# Substitutions in an antibody Fv designed against the ATP synthase epsilon chain

The starting design is an antibody Fv modeled against the bacterial ATP synthase epsilon chain. All structures and binding effects here are computed, and none has been tested experimentally.

Target: MALNVELVSPTQQVWSGQAVMVSARTTDGDLGILPGHTPLFGVLVDGAVSIKGVDGTTKEFNVQGGFLSVSNNRVSILTESVN

Starting design: VH: EVQLVESGGGLVQPGGSLRLSCAASGFTFSYIEIHWVRQAPGKGLEWVAATSTFVGVSTYADSVKGRFTISADTSKNTAYLQMNSLRAEDTAVYYCARIDLRRGFYIDYWGQGTLVTVSS VL: DIQMTQSPSSLSASVGDRVTITCRASQSISRFLAWYQQKPGKAPKLLIYSASSLQSGVPSRFSGSRSGTDFTLTISSLQPEDFATYYCQQDSDLPTFGQGTKVEIK

Here is the predicted structure of the unmutated complex.
Amino acid sequence: MALNVELVSPTQQVWSGQAVMVSARTTDGDLGILPGHTPLFGVLVDGAVSIKGVDGTTKEFNVQGGFLSVSNNRVSILTESVN
Amino acid sequence: EVQLVESGGGLVQPGGSLRLSCAASGFTFSYIEIHWVRQAPGKGLEWVAATSTFVGVSTYADSVKGRFTISADTSKNTAYLQMNSLRAEDTAVYYCARIDLRRGFYIDYWGQGTLVTVSS
Amino acid sequence: DIQMTQSPSSLSASVGDRVTITCRASQSISRFLAWYQQKPGKAPKLLIYSASSLQSGVPSRFSGSRSGTDFTLTISSLQPEDFATYYCQQDSDLPTFGQGTKVEIK
């Protein structure tokens, strides 16, 4: 079962869909989220978020702060801005 | 040691079918993508298909959509490429390759390839 | 599809030469580019991933760099075992490869 991912900022939904992996940088270090990951809440640092979709595409977003939440294969990424 | 071994290549007439196998050892298919990449004699590399073994999703190059089917059997640690309606332009060495998503988004190991010749 | 335009198609060089091979992507691929080495009769071998990261076990004379959609593989001092064909490959979308660069002994 794939990840269900949303990346949003205050002004837009930057990415939404099903993914095989999400990577991000948090205050606790670099993370790789794969299907079946245990529940997690993290505080994002400025840096790259990479999302590999089930369609085989990989997108990279430079986010500035925010939060990452993982539960039951749902990944929510709330960021103040995306470059 | 990570190994990928392709088999099932051979000579086939246009319109025919072949099934290629990619036997994997030294790793399990957890969080692994298996890719097929082909190389026509004297030519460059062309990506053919991939499957994400842990979510069961497959992708294909436009040149093979509808004719080729990629699959995997995790209990046998083996991936397959079913090739139907073969054409002369499908003649190539077919490589099996892997992406380990725990490490990143790139192919890190290749098999040695199996030759498919499509000729009258 | 993302097209990868690789140049040159071939080059001749001597042991000890600095060699530079370039790939241009038809659109932004971020850092999602890999470089492979292929010797005659052998499968490709990964050299560089994510544009500039050196794969484990690959000699430090190999390096990769990116400027926008232009990517460069550099061999700082060519060795006899480096005579091969080199390919770039993007993995931002469904994979596509450059046409290859054959490096031959002068």

HC and LC mark the binder's heavy and light chains, each numbered sequentially.

The heavy chain covers a largely nonpolar patch. HC Y31 lies against target L34 and hydrogen-bonds to the P35 backbone, while HC F54, V55, V57 and L101 together cover target A2, V20, P35 and V54. HC F105 rests on target M21, K52 and T58, and HC E33 forms a salt bridge with that lysine. The light chain follows a target strand: LC S92 makes a backbone hydrogen bond with T58, LC F32 lies across T58 to E60, and LC S30 and R31 engage E60.

Each round modifies the parent, the best design so far, which changes only when a variant outranks it.

## Round 1

HC Y31R/V55I/F105Y ranks far worse, and the model cannot place the variant reliably. The substitutions put a charge beside target L34, extra bulk beside A2 and V20, and a hydroxyl on the ring covering M21. Any of these could disturb the nonpolar fit.

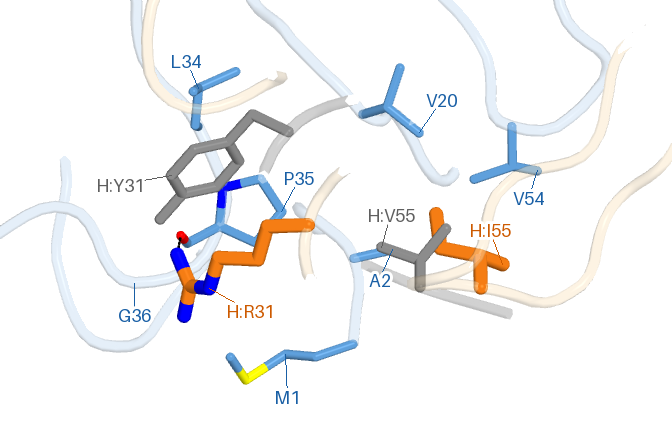
HC V55I and Y31R near target A2, V20, L34 and P35, with old side chains gray, new ones orange and target residues blue. Each close-up shows one of several predicted models, with close polar atoms joined by dashes; a bond that most other predictions lack is treated as absent in the text.

## Round 2

HC F54N with LC R31H/S92D is predicted to weaken binding greatly. Its docking is uncertain, so only the old contacts offer clues. Asparagine removes the ring covering target V20 and P35, mostly neutral histidine is a poor salt-bridge partner for E60, and aspartate brings charge close to T58.

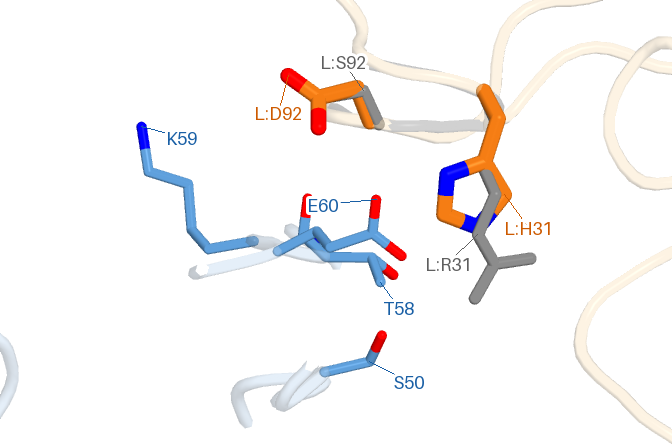
LC R31H and S92D overlaid on the parent's pose, with target S50, T58 and E60.

## Round 3

HC F105Y with LC S30G/D93S comes out far behind in the prediction, with no dependable binding geometry. Glycine lacks the hydroxyl that LC S30 offered target E60, whereas LC D93 only grazed G56 and T57. HC F105Y has now appeared in two poor variants, which raises suspicion without isolating it.

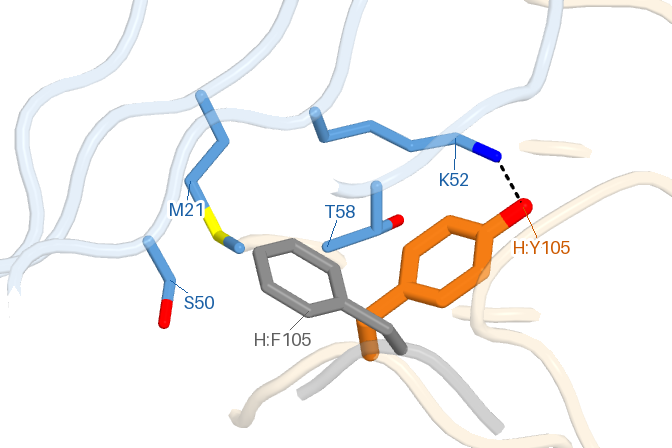
HC F105Y beside target M21, S50, K52 and T58.

## Round 4

HC Y31G with LC S30L/R31M is far inferior by the score, and its placement is unresolved. Glycine removes the ring beside target L34. Leucine and methionine replace the polar partners of E60, and methionine also forgoes the hydrogen bond from LC R31 to S50. Leaving a carboxylate among nonpolar groups is plausibly costly.

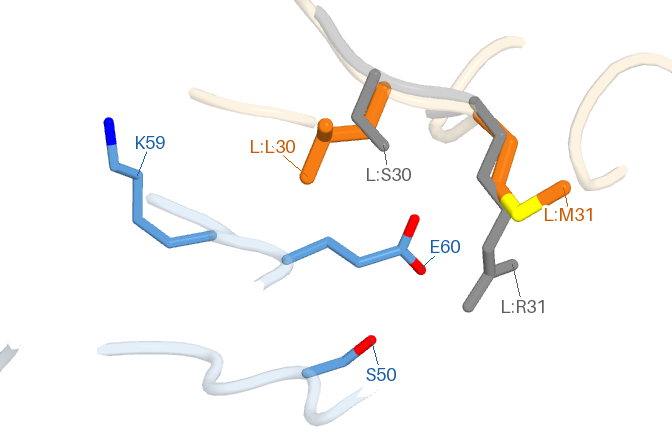
LC S30L and R31M overlaid on the parent's pose, with target S50, K59 and E60.

## Round 5

HC T59Y, in CDR-H2, is predicted to strengthen binding and becomes the parent. Threonine scarcely reached target V54 and D55. Tyrosine lies along V54, D55 and G56 and hydrogen-bonds to the V54 backbone. Its longer reach appears to outweigh the loosening of HC V57 from target V54.

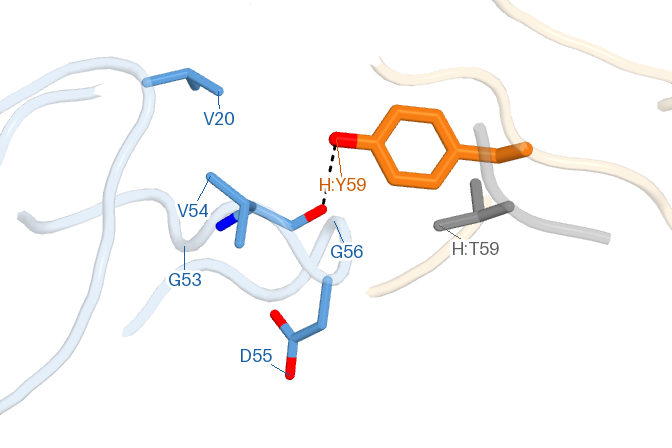
HC T59Y beside target V54, D55 and G56.

## Round 6

HC Y59R/L101Y with LC D93Y ranks about level, so the parent stays. Arginine still meets target D55 and G56 but gives up the V54 contact and hydrogen bond. HC Y101 fits against V20, M21, L34 and K52, which leucine only brushes in this parent. LC Y93 reaches T57, and the LC D91 backbone gains a hydrogen bond to T58. Gains and losses may cancel.

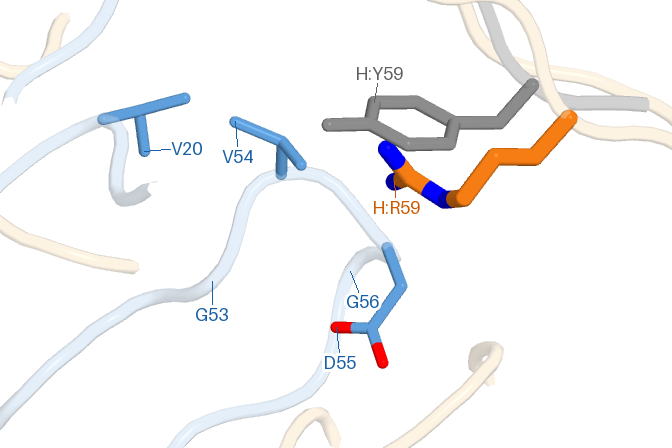
HC Y59R beside target V54, D55 and G56.

## Round 7

With HC E33I alone, the design is predicted to bind far more weakly, and no trustworthy complex emerges. This CDR-H1 glutamate supplied the salt bridge to target K52. Isoleucine cannot balance that charge, so the likely problem is a lysine covered by the binder without an acidic partner.

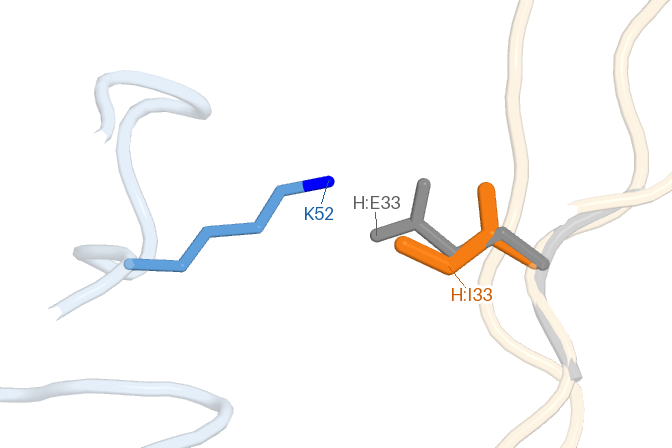
HC E33I overlaid on the parent's pose, with target K52.

## Round 8

HC Y31F ranks worse. Phenylalanine keeps the contact with target L34 but loses both the packing against P35 and the hydrogen bond to its backbone. Only a hydroxyl has gone, which suggests that in this parent it helps hold the ring against the target loop.

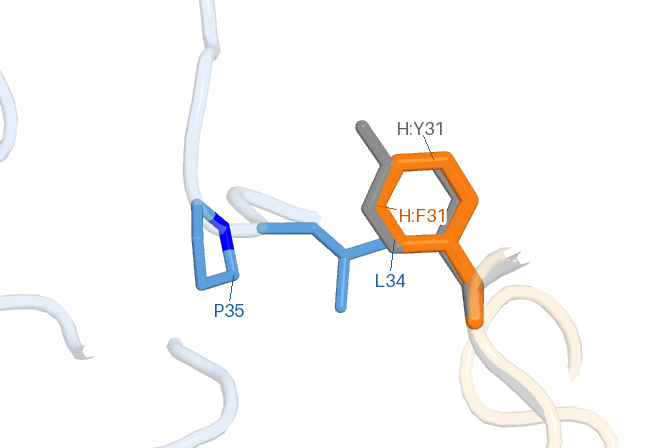
HC Y31F beside target L34 and P35.

## Round 9

LC S92D, in CDR-L3, is predicted to weaken binding severely, leaving the Fv without a well-defined position. Serine paired backbone to backbone with target T58. Aspartate has the same backbone atoms, so its larger, charged side chain may be incompatible with that close approach. This substitution could have been enough to spoil round 2.

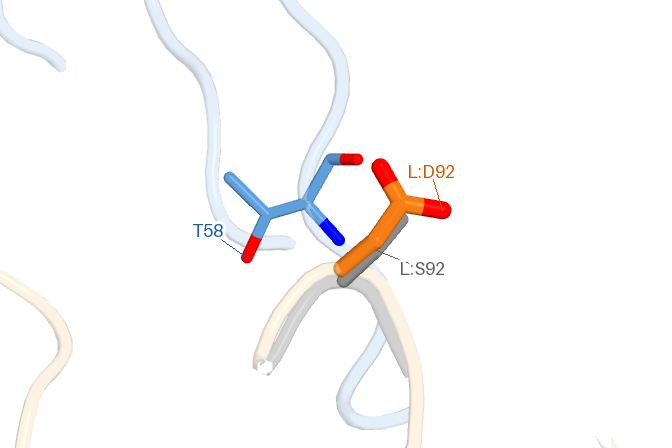
LC S92D beside target T58.

## Round 10

HC V57T/Y59T with LC D91S is far inferior by the score. HC T57 settles against target V54, and the LC S91 backbone hydrogen-bonds to T58. However, HC T59 retains only the D55 contact, and LC R31 loses its packing against E60. Undoing round 5 probably contributes, though it may not explain the whole drop.

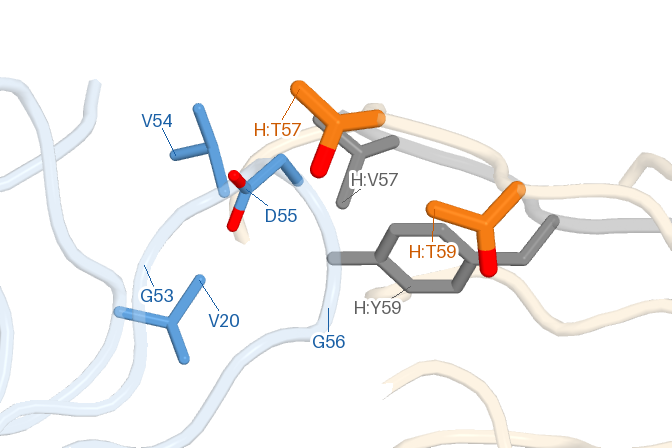
HC Y59T and V57T beside target V54, D55 and G56.

## Round 11

HC F54L with LC S30T/F32Y comes out far behind in the prediction. Leucine preserves the backbone hydrogen bond to target M1 and the P35 contact seen in the parent. LC T30 touches E60 without serine's hydrogen bond. LC Y32 keeps T58 and gains a hydrogen bond to S50 but leaves E60, against which LC R31 also stops packing. The poorer grip on E60 is a plausible cause.

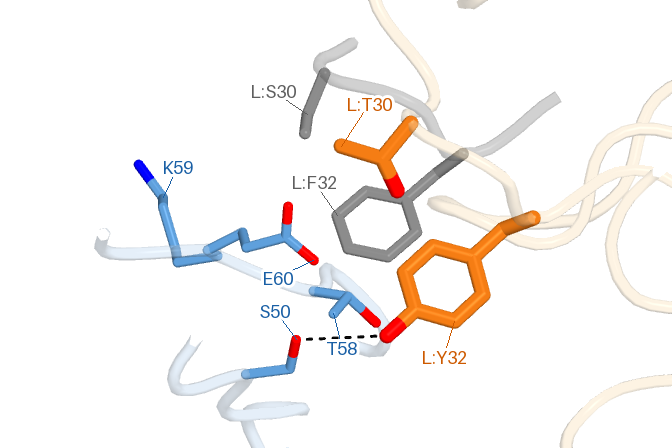
LC F32Y and S30T near target S50, T58 and E60.

## Round 12

HC Y31R with LC S30R/S92T ranks far worse. HC R31 holds target L34 but loses P35. LC R30 trades a hydrogen bond for a salt bridge with E60, while LC R31 loses its packing there. LC T92 preserves the backbone pairing with T58, and HC V55 and L101 gain contact with P35 and M21, respectively. These mixed changes do not readily explain so large a decline.

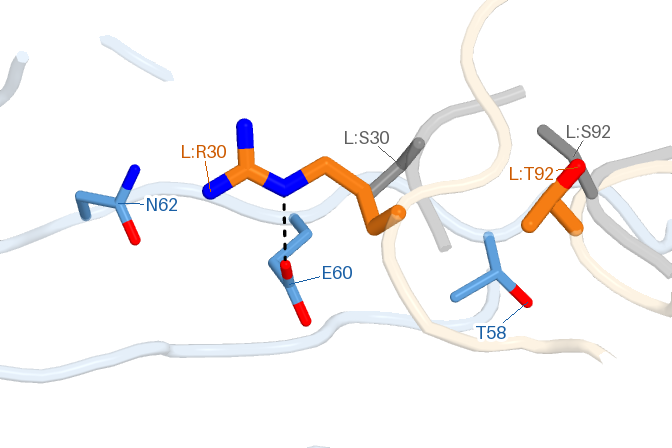
LC S92T and S30R near target T58, E60 and N62.

## Round 13

HC E33I/S52P/S58P is predicted to bind much more weakly, and its orientation on the target is uncertain. Neither serine had a consistent target contact, although prolines could reshape CDR-H2. Target K52 again loses its acidic partner. Since HC E33I alone was so damaging, little can be concluded about the prolines.

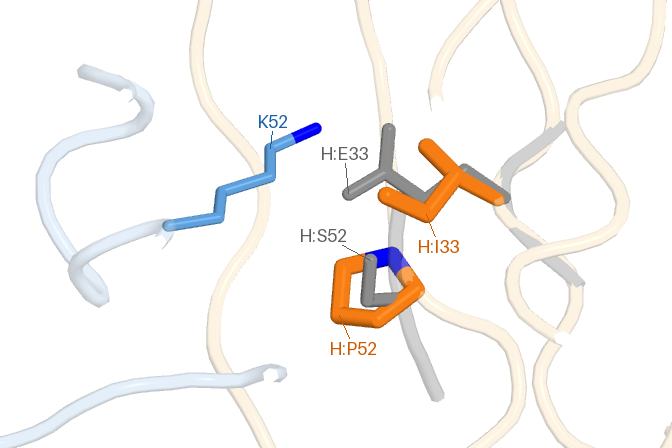
HC E33I and S52P overlaid on the parent's pose, with target K52.

## Round 14

HC Y31D is inferior by the score. Like phenylalanine, aspartate keeps target L34 while losing the P35 packing and hydrogen bond. It is short and cannot donate to a backbone carbonyl when charged. Two such different replacements sharing a loss suggests that engaging P35 matters.

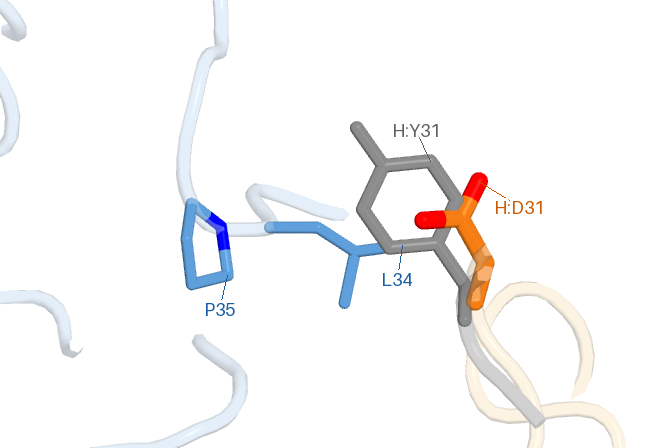
HC Y31D beside target L34 and P35.

## Round 15

HC E33I/F54E/I99E is predicted to bind more tightly and is carried forward. HC I99, in CDR-H3, had no lasting target contact, but glutamate there forms a salt bridge with target K52, while HC I33 lies against the lysine. HC E54 gives up the P35 contact and only skims M1.

The contrast with rounds 7 and 13 suggests that isoleucine is acceptable once another acid serves K52. The separate contribution of HC F54E is unknown.

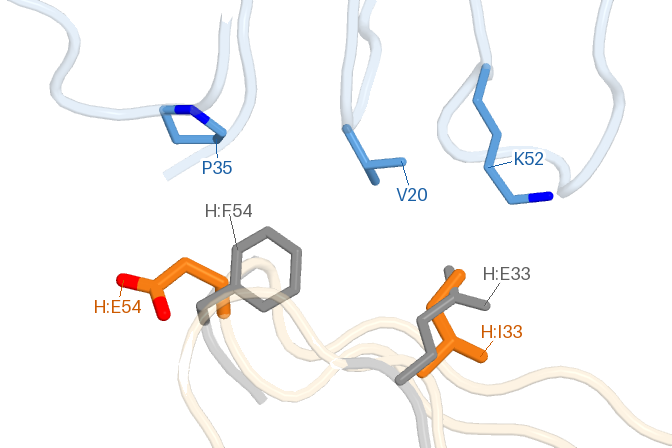
HC F54E and E33I near target V20, P35 and K52.

## Round 16

HC E99D/Y106P with LC D91S is predicted to weaken binding sharply, and the model finds no convincing arrangement. Aspartate is a methylene shorter than glutamate and may fall short of target K52. LC D91S also removes an acid lying near K52 and T58. HC Y106 made no regular contact, but proline could distort CDR-H3. These effects cannot be separated.

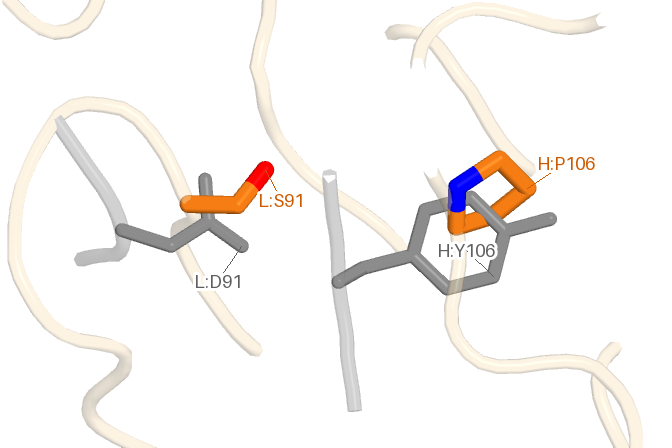
LC D91S and HC Y106P, with no target residue close enough to be drawn.

## Round 17

HC Y31F/S52P/Y59N comes out ahead in the prediction and replaces the parent. HC F31 lacks the hydrogen bond but, unlike in round 8, stays against both target L34 and P35. HC P52 sits on V20, which serine hardly reached. HC N59 keeps only D55, while HC V57 regains target V54 and the LC D91 backbone hydrogen-bonds to T58. Closer nonpolar packing may compensate for both lost tyrosines, but no single substitution can be credited.

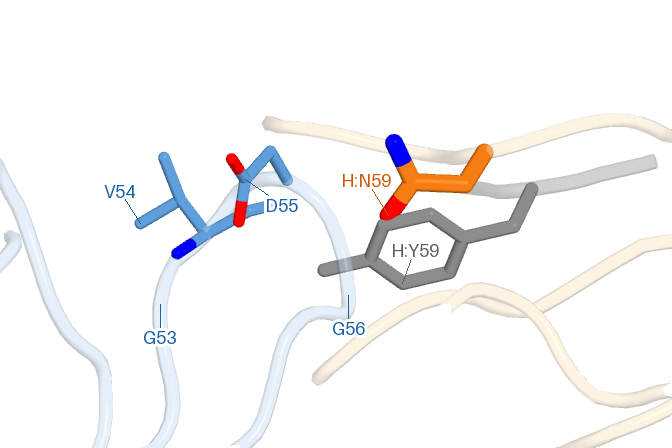
HC Y59N beside target V54, D55 and G56.

## The final design

The round 17 variant is the best overall, ranking far better than the start, with a confidently modeled interface. It carries HC Y31F/E33I/S52P/F54E/T59N/I99E and the original light chain.

Final design: VH: EVQLVESGGGLVQPGGSLRLSCAASGFTFSFIIIHWVRQAPGKGLEWVAATPTEVGVSNYADSVKGRFTISADTSKNTAYLQMNSLRAEDTAVYYCAREDLRRGFYIDYWGQGTLVTVSS VL: DIQMTQSPSSLSASVGDRVTITCRASQSISRFLAWYQQKPGKAPKLLIYSASSLQSGVPSRFSGSRSGTDFTLTISSLQPEDFATYYCQQDSDLPTFGQGTKVEIK

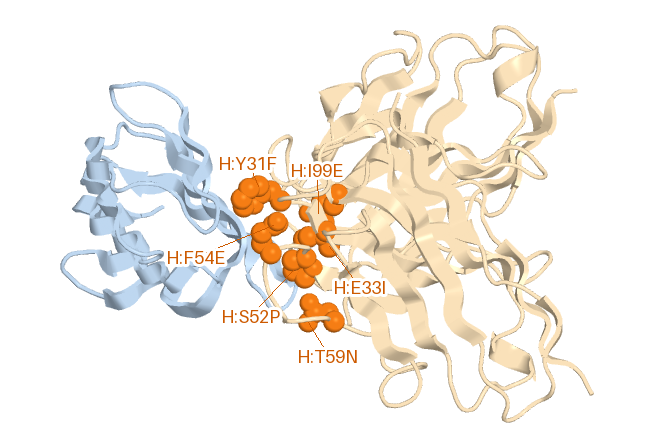
The final complex, with the target pale blue, the binder pale orange and side chains that differ from the start as orange spheres.

## What this target wants from a binder

The predictions favor an acid that reaches target K52. Glutamate serves from HC 33 or, in the higher-ranked designs, from HC 99 with isoleucine at HC 33. Avoid removing it without a replacement.

They also favor nonpolar cover for target V20, M21, L34 and P35, supplied by HC P52, V55, L101, F105 and an aromatic ring at HC 31 that stays against P35. The target V54–D55 loop can be met by HC Y59, or by HC V57 with N59. HC E54 bonds to target M1 through its backbone, so that contact does not show a need for an acid.

On the light chain, the predictions favor small, neutral LC S92 for backbone pairing with target T58, and LC R31 and F32 for a salt bridge and packing at E60. Avoid aspartate at LC 92. Every variant altering LC 30–32 or HC F105 ranks far worse, so these positions are best left intact, although each was changed only alongside other substitutions.